# Mutating a minibinder against the shell protein EutL

The target was the circularly permuted BMC domain of EutL, a bacterial microcompartment shell protein from Clostridium perfringens.

Target sequence: GFVSANEDDSICYYAQCVSRTGSYLSKTAGIREGEALAYLVAPPLEAMYALDAALKAADVEMCEFFAPPTETNFAGALLTGSQSACKAACDAFAEAVQSVASNPLGF

Starting binder sequence: GSKRPIPFDIFVLVERKDGKKYVYAAVNPPDEKEPKDPDELKNSSSGNALGYQKEIREELKKLKEGKIYRFRMKWDKKELKIVKVEQIQ

Predicted structure:
Amino acid sequence: GFVSANEDDSICYYAQCVSRTGSYLSKTAGIREGEALAYLVAPPLEAMYALDAALKAADVEMCEFFAPPTETNFAGALLTGSQSACKAACDAFAEAVQSVASNPLGF
Amino acid sequence: GSKRPIPFDIFVLVERKDGKKYVYAAVNPPDEKEPKDPDELKNSSSGNALGYQKEIREELKKLKEGKIYRFRMKWDKKELKIVKVEQIQ
């Protein structure tokens, strides 16, 4: 499920390592059944920041980028790689969302 | 292999308020309606994470306060790239 990134729960994220995809998720992602995915969701700007961090932190590739649905204000992506790379991507994503939720970037 | 990344838009407004600089930004799919009212963007946006790349940060510095800009973006492999920046008000 979704996890809170800050004290007042105003920023939430989802970072799930799917170690072995089944037929539905693998077809959706355009990968072979049984290959691993990082399934990543956060509010749109936090998601872009955290996806950049995840892609730099692990040997993964972006399969899909999700624009927010009309009823929610979230974005995200499916990243693929080895099981360990997908787990590292999930960890980096979560850390990045928490970091920017706690310490907003300034100019 | 992987699907080709789809471009998307970020709508950006910079405002100075009480001596502080605020950035408001919202991400919409390419076919979404453009925001026409700064208040609409400010009510629906978070600028907290924008500007994490040097390129984006430098573009934000160029913007006129009170104007709405469209940043057309795409993922190119592992990097988020700016395709186009335009003032739309």
């Amino acid at each position: 499920g979704f996890v809170s990134a800050n004290e007042d729960d105003s920023i939430c994220y989802y970072a799930q390592c799917v170690s072995r995809t089944g037929s539905y998720l693998s077809k959706t992602a355009g990968i072979r059944e049984g290959e691993a995915l990082a399934y990543l969701v956060a509010p749109p700007l936090e998601a872009m920041y955290a996806l950049d961090a995840a892609l730099k932190a692990a040997d993964v590739e972006m399969c899909e980028f999700f624009a927010p649905p009309t009823e929610t204000n979230f974005a995200g992506a499916l990243l693929t790689g080895s099981q360990s790379a997908c787990k590292a991507a999930c960890d980096a994503f979560a850390e990045a969302v928490q970091s920017v939720a706690s310490n907003p970037l300034g100019f | 292999g992987s699907k080709r990344p789809i471009p998307f838009d970020i709508f950006v407004l910079v405002e100075r308020k009480d001596g502080k600089k605020y950035v408001y930004a919202a991400v919409n799919p390419p076919d979404e309606k453009e925001p026409k009212d700064p208040d609409e963007l400010k009510n629906s946006s978070s600028g907290n994470a924008l500007g994490y790349q040097k390129e984006i940060r430098e573009e934000l510095k160029k913007l006129k306060e009170g104007k709405i800009y469209r940043f057309r973006m795409k993922w190119d492999k592992k990097e988020l790239k700016i395709v186009k920046v335009e003032q739309i008000q």

Every structure and effect on binding described here was predicted computationally, not measured.

## Round 1: V27->M + K78->V

In the binder's loops, V27 lay against target P44, while K78 touched target L55 and hydrogen-bonded to the target backbone at L55 and A58. With both mutated, the modelled interface was essentially unchanged, and the starting design remained the running best. In a shifted pose, M27 reached target A67, P68, P69 and T70, while V78 kept target L55 but lost the hydrogen bonds. Gains and losses may have cancelled.

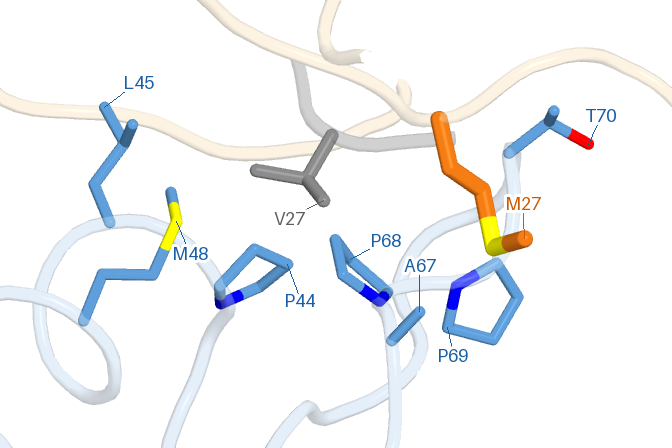
V27->M near target P44 and A67 to T70, with the old side chain gray, the new one orange and target residues blue. Throughout, dashed lines are the polar contacts of just the one model drawn; the description keeps to bonds found in a majority of the models.

## Round 2: S2->G + N48->L + G51->P

Binder S2 grazed target E61 and M62; in the binder's second helix, N48 rested on target P104 and G51 brushed target L105. The modelled interface deteriorated, and the mutations were dropped. L48 added target I11, E46 and V100, but G2 and P51 made only faint contacts, and binder I10 moved from target M48 to L45. Proline may have strained the helix.

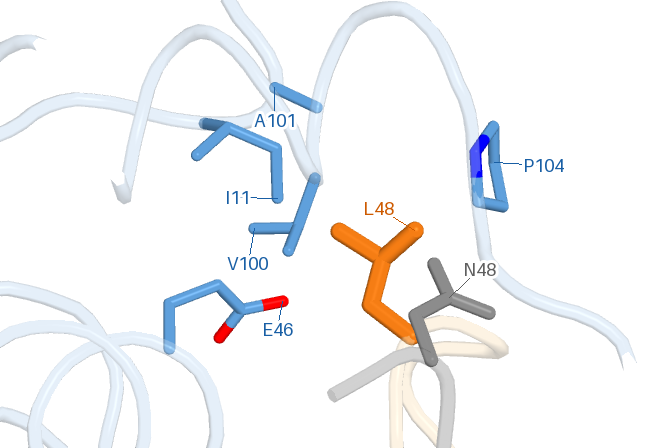
N48->L among target I11, E46, V100 and P104.

## Round 3: S2->K + F8->Y + L13->K

On the binder's first strand, F8 lay against target M48 and F65 and L13 had no lasting contact, while S2 skimmed target E61 and M62. This set was discarded because the modelled interface deteriorated. Yet K2 formed a salt bridge with target E61, and Y8 kept the old ring's partners. The contacts did not explain the loss; burying a hydroxyl or placing a charge on the strand may have been costly.

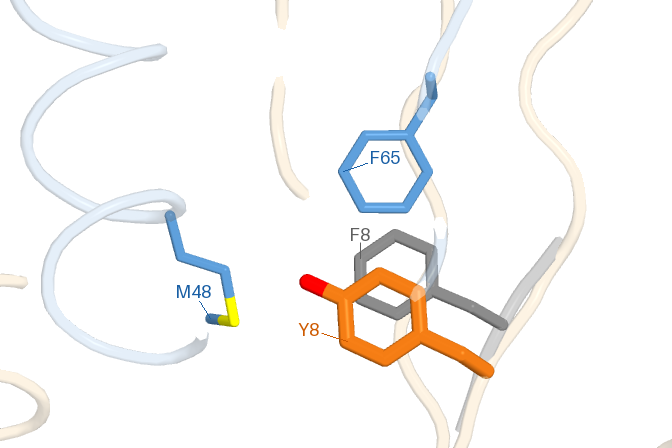
F8->Y beside target M48 and F65.

## Round 4: D39->K + N48->L

Binder D39 occupied a loop with no stable target contact, and N48 touched target P104. The modelled interface held steady, leaving the running best as it was. K39 found no partner, while L48 extended to target L105 and F107 as the pose moved. Leucine therefore seemed tolerable here, casting suspicion on the other mutations of round 2.

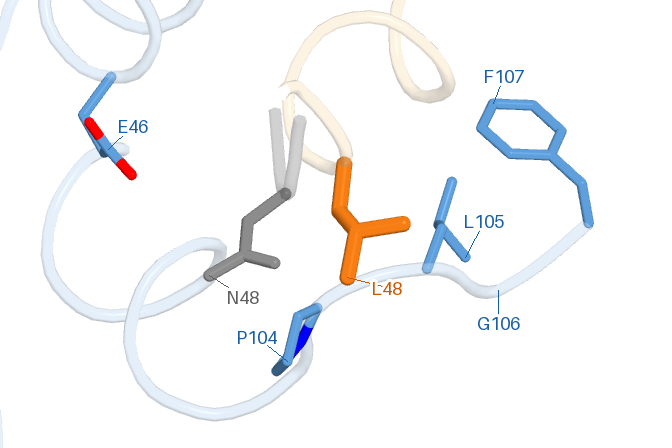
N48->L near target P104, L105 and F107.

## Round 5: F8->W + W75->H

Binder F8 contacted target M48 and F65, and W75, on the third strand, covered target L51, D52, L55, M62 and F65. The modelled interface deteriorated sharply, and the pair was rejected. The binder could no longer be placed reliably. A smaller, more polar histidine probably suited this largely hydrophobic patch poorly, though crowding by W8 could also have contributed.

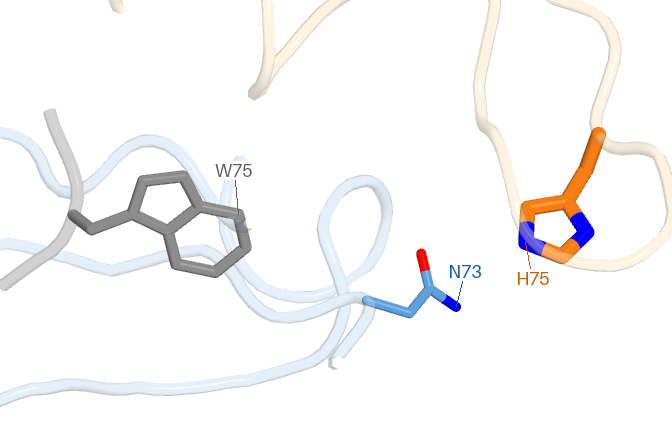
W75->H, with the old binder superimposed on the new pose and target N73 drawn.

## Round 6: N28->I + G51->L

Binder loop residue N28 had no persistent partner, and G51 only brushed target L105. Here the modelled interface improved, and both mutations entered the running best. L51 settled against target L105 and F107, while I28 grazed target P69. In the adjusted pose, binder N48 also hydrogen-bonded to the backbone of target L105. Leucine plausibly supplied nonpolar surface and steadied the helix, although its effect was not isolated.

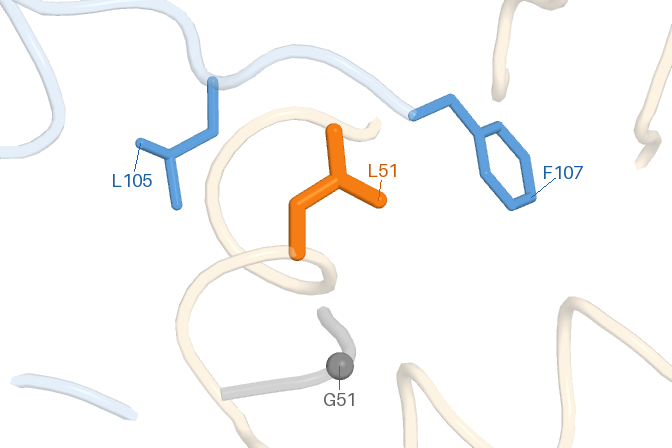
G51->L beside target L105 and F107.

## Round 7: L50->Y + Q53->N + L60->I

Binder L50 rested on target L45, and L60 on target F107. Binder Q53 touched target Y49 and hydrogen-bonded to the backbone of target M48. A large deterioration of the modelled interface followed, and nothing was kept. Y50 now faced target L105 and G106, N53 only skimmed target D52, and I60 scarcely reached target F107, which binder V14 and K21 also released. A bulkier ring, a shorter amide and altered branching may together have spoiled the fit.

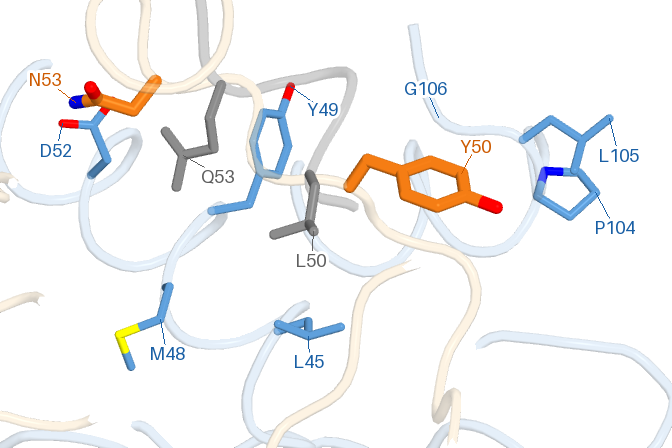
L50->Y + Q53->N with target L45, M48, Y49, D52, L105 and G106.

## Round 8: Y22->Q + W75->F

Binder Y22, on the second strand, lightly touched target F107, while W75 covered the patch around target L55. The modelled interface improved, making this the running best. Q22 had no steady contact, but F75 retained the tryptophan's partners and added target M48. Binder I56 also reached target M48, and the backbone of binder L80 hydrogen-bonded to target D52. The smaller aromatic ring may have allowed a closer approach, though Q22 could have helped indirectly.

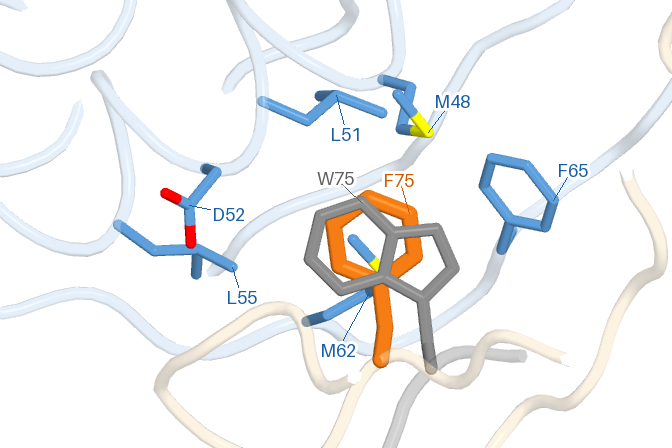
W75->F among target M48, L51, D52, L55, M62 and F65.

## Round 9: R4->K + V23->I + A49->S

Binder R4 lacked a stable contact, V23 lay against target F107, and A49 against target L45 and E46. The modelled interface deteriorated severely, so the round 8 design stood. No trustworthy pose emerged to explain why. Extra bulk at binder position 23 or a hydroxyl beside target L45 might have disturbed tight packing.

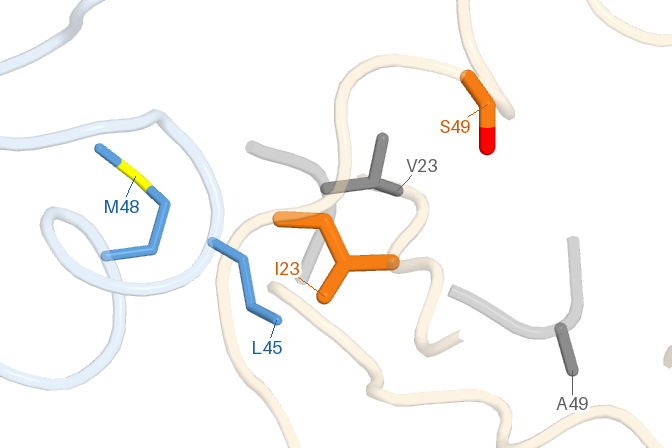
V23->I + A49->S, with the old binder overlaid on the new pose and target L45 and M48 drawn.

## Round 10: P35->K + Q53->I + L80->N

Binder P35, in the first helix, had no lasting contact, and Q53 touched target Y49. On the fourth strand, binder L80 contacted target M48 and D52, bonding to the latter through its backbone. The modelled interface improved slightly, and all three mutations were carried forward. K35 found no partner, I53 grazed target L45, and N80 hydrogen-bonded to target D52. The pose shifted, bringing binder I6 and P30 onto target A67 and P69 but taking binder F8 off target F65. These exchanges offered no clear cause for the small gain.

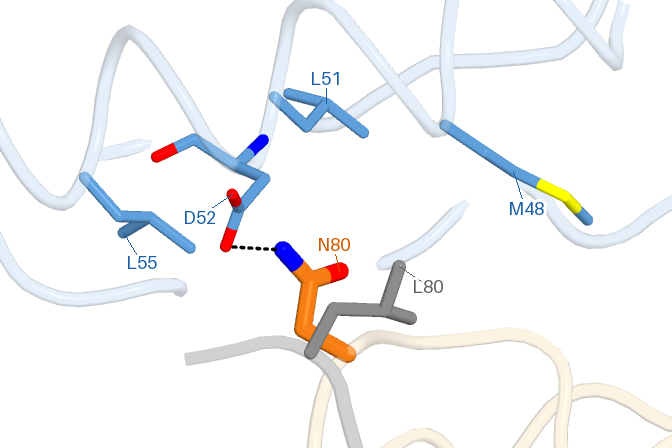
L80->N near target M48, L51, D52 and L55.

## Round 11: I53->E + F75->W

Binder I53 made glancing contact with target L45, and F75 now rested only on target M48 and F65. With these mutations the modelled interface deteriorated, and neither was retained. W75 spread onto target L51, L55 and M62, whereas E53 merely brushed target Y49 and binder F8 lost target M48. A carboxylate near nonpolar side chains may have cost more than the larger ring offered.

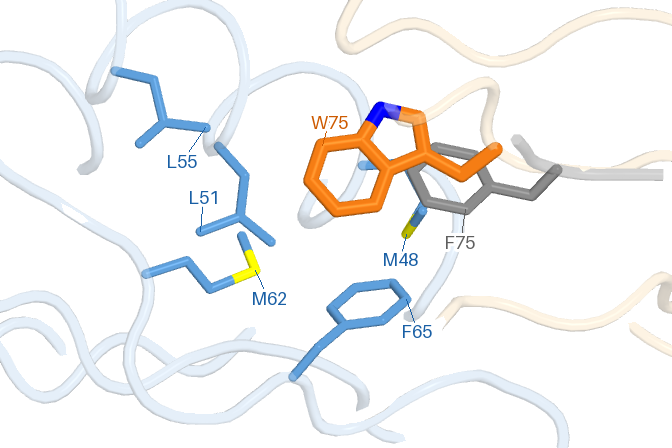
F75->W among target M48, L51, L55, M62 and F65.

## Round 12: I53->E + F75->W + N80->L

The same mutations, at binder I53 near target L45 and binder F75 on target M48 and F65, were joined by one at N80, the hydrogen-bond partner of target D52. The modelled interface deteriorated greatly, and the running best was unchanged. No dependable pose was obtained. Since only L80 distinguished this design from round 11, losing the asparagine appeared harmful when E53 was present.

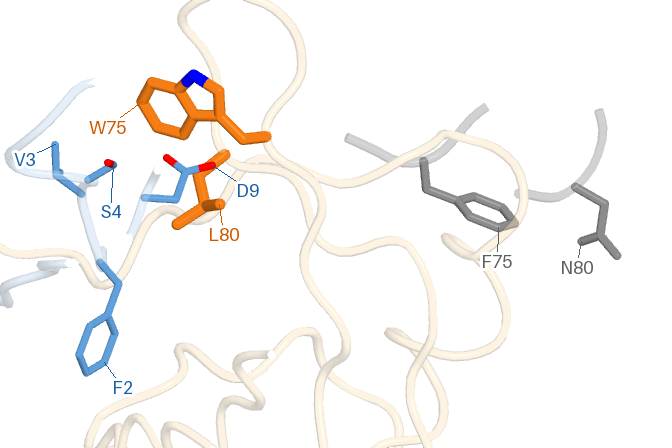
F75->W + N80->L, with the old binder superimposed on the new pose and target F2, V3, S4 and D9 drawn.

## Round 13: I53->E + N80->L

Binder F75 was left in place while I53, beside target L45, and N80, bonded to target D52, were mutated. Again the modelled interface deteriorated steeply, and the design was set aside. Its placement was too uncertain to interpret, but the collapse evidently did not require tryptophan at position 75.

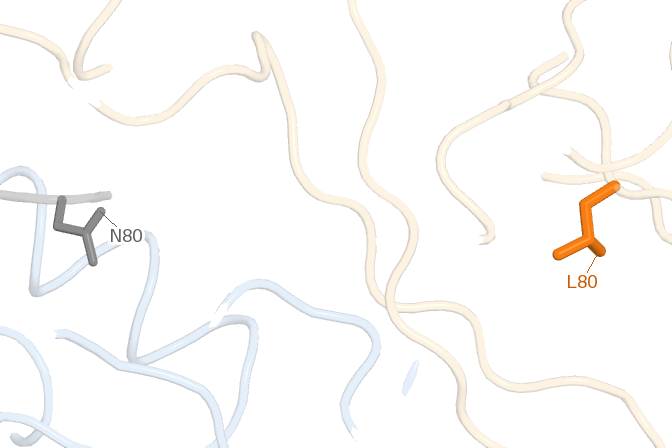
N80->L, with the old binder overlaid on the new pose and no target residue near enough to draw.

## Round 14: F8->K + N48->Y

Binder F8 lay among target L45, M48 and P68. Binder N48 touched target A101 and P104 and hydrogen-bonded to the former's backbone. The pair was rejected after the modelled interface deteriorated heavily. In the altered pose Y48 contacted target V100 and P104 without that hydrogen bond, and K8 had no steady partner. Replacing an aromatic ring with a charge in hydrophobic surroundings was the likelier cause, though it was not tested alone.

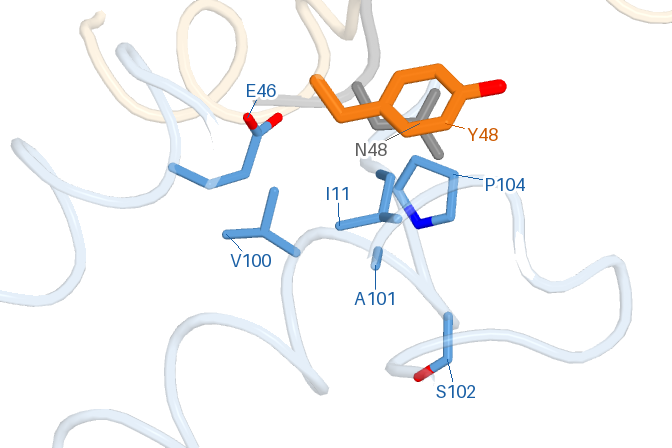
N48->Y near target V100, A101 and P104.

## Round 15: F75->W + N80->L

Binder F75, on target M48 and F65, and binder N80, bonded to target D52, reverted to their starting identities while I53 stayed. The modelled interface improved, and this became the running best. As the pose shifted, W75 covered target L51, D52, L55, M62 and F65, binder L80 and I10 met target M48, and binder F8 regained target F65. Fuller hydrophobic packing probably accounted for the gain. The round 12 design differed only in carrying E53, so in this background the predictions strongly favored isoleucine over glutamate.

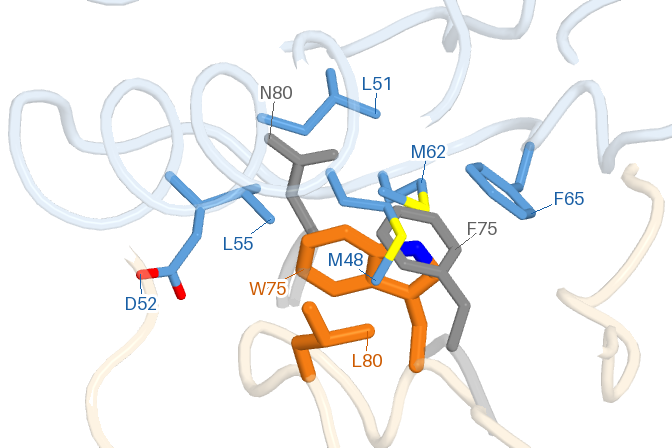
F75->W + N80->L, with the old binder superimposed on the new pose, beside target M48, L51, D52, L55, M62 and F65.

## Round 16: Y52->R + W75->F

Binder Y52 lay against target Y49, V100 and L105 and hydrogen-bonded to the target backbone at S99 and N103, while binder W75 occupied the patch around target L55. The modelled interface deteriorated, and neither mutation was adopted. R52 preserved the tyrosine's partners and added a hydrogen bond to target S99, and F75 added target M48, but binder I10 and I28 lost target M48 and P69, respectively. Because F75 had accompanied an improvement in round 8, arginine's charge in a nonpolar site was a plausible cause, although the preferred ring at position 75 may have depended on its neighbors.

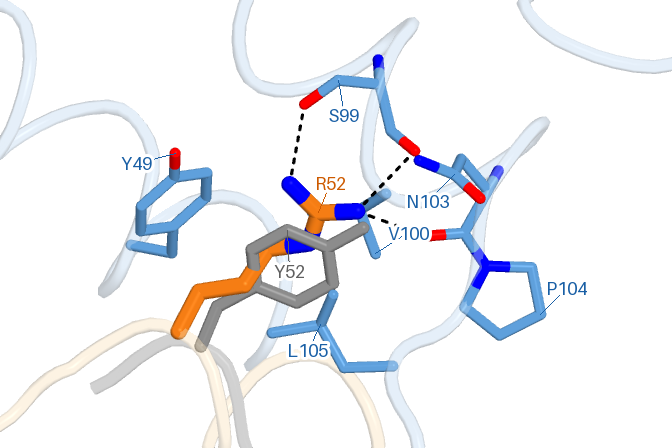
Y52->R among target Y49, S99, V100, N103 and L105.

## The final design and what EutL wants from a binder

The best design overall came from round 15. It carried Y22->Q + N28->I + P35->K + G51->L + Q53->I, and its modelled interface was confidently predicted and greatly improved over the start.

Final binder sequence: GSKRPIPFDIFVLVERKDGKKQVYAAVIPPDEKEKKDPDELKNSSSGNALLYIKEIREELKKLKEGKIYRFRMKWDKKELKIVKVEQIQ

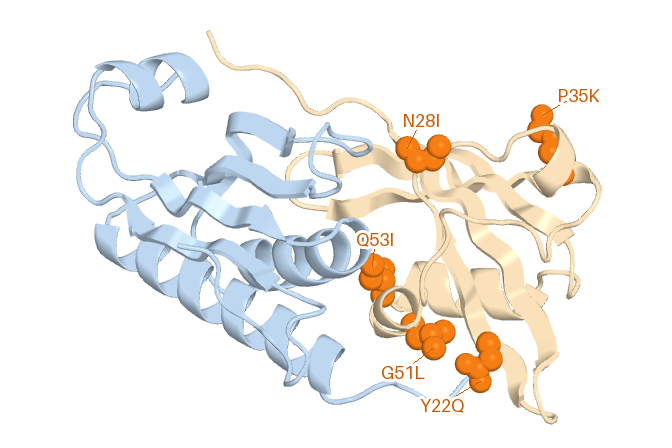
The whole final complex, with the target pale blue, the binder pale orange and side chains that differ from the start as orange spheres.

The predictions favored broad hydrophobic coverage. The target patch formed by L51, L55, M62 and F65 suited a large nonpolar aromatic at binder position 75: tryptophan in the final design, phenylalanine in an earlier background. Beside it, binder K78 hydrogen-bonded to the target backbone, though it was replaceable in round 1. Target L45, M48 and Y49 were covered by binder F8 and the aliphatic I10, A49, L50, I53 and L80. At the target's C-terminal end, binder L51 and L60 met target F107, while binder N48, Y52 and R57 supplied hydrogen bonds to the target backbone. Binder V27 and I28 added nonpolar contact with target P69.

The clearest substitution to avoid was glutamate at binder position 53. The predictions also disfavored designs with histidine at 75, replacements for F8, proline at 51, arginine at 52, or altered packing at 23, 49, 50 and 60, although each came with other mutations. Added salt bridges near the binder's N-terminus accompanied no predicted improvement; the favored designs relied mainly on well-fitted nonpolar side chains, supported by hydrogen bonds to the target backbone.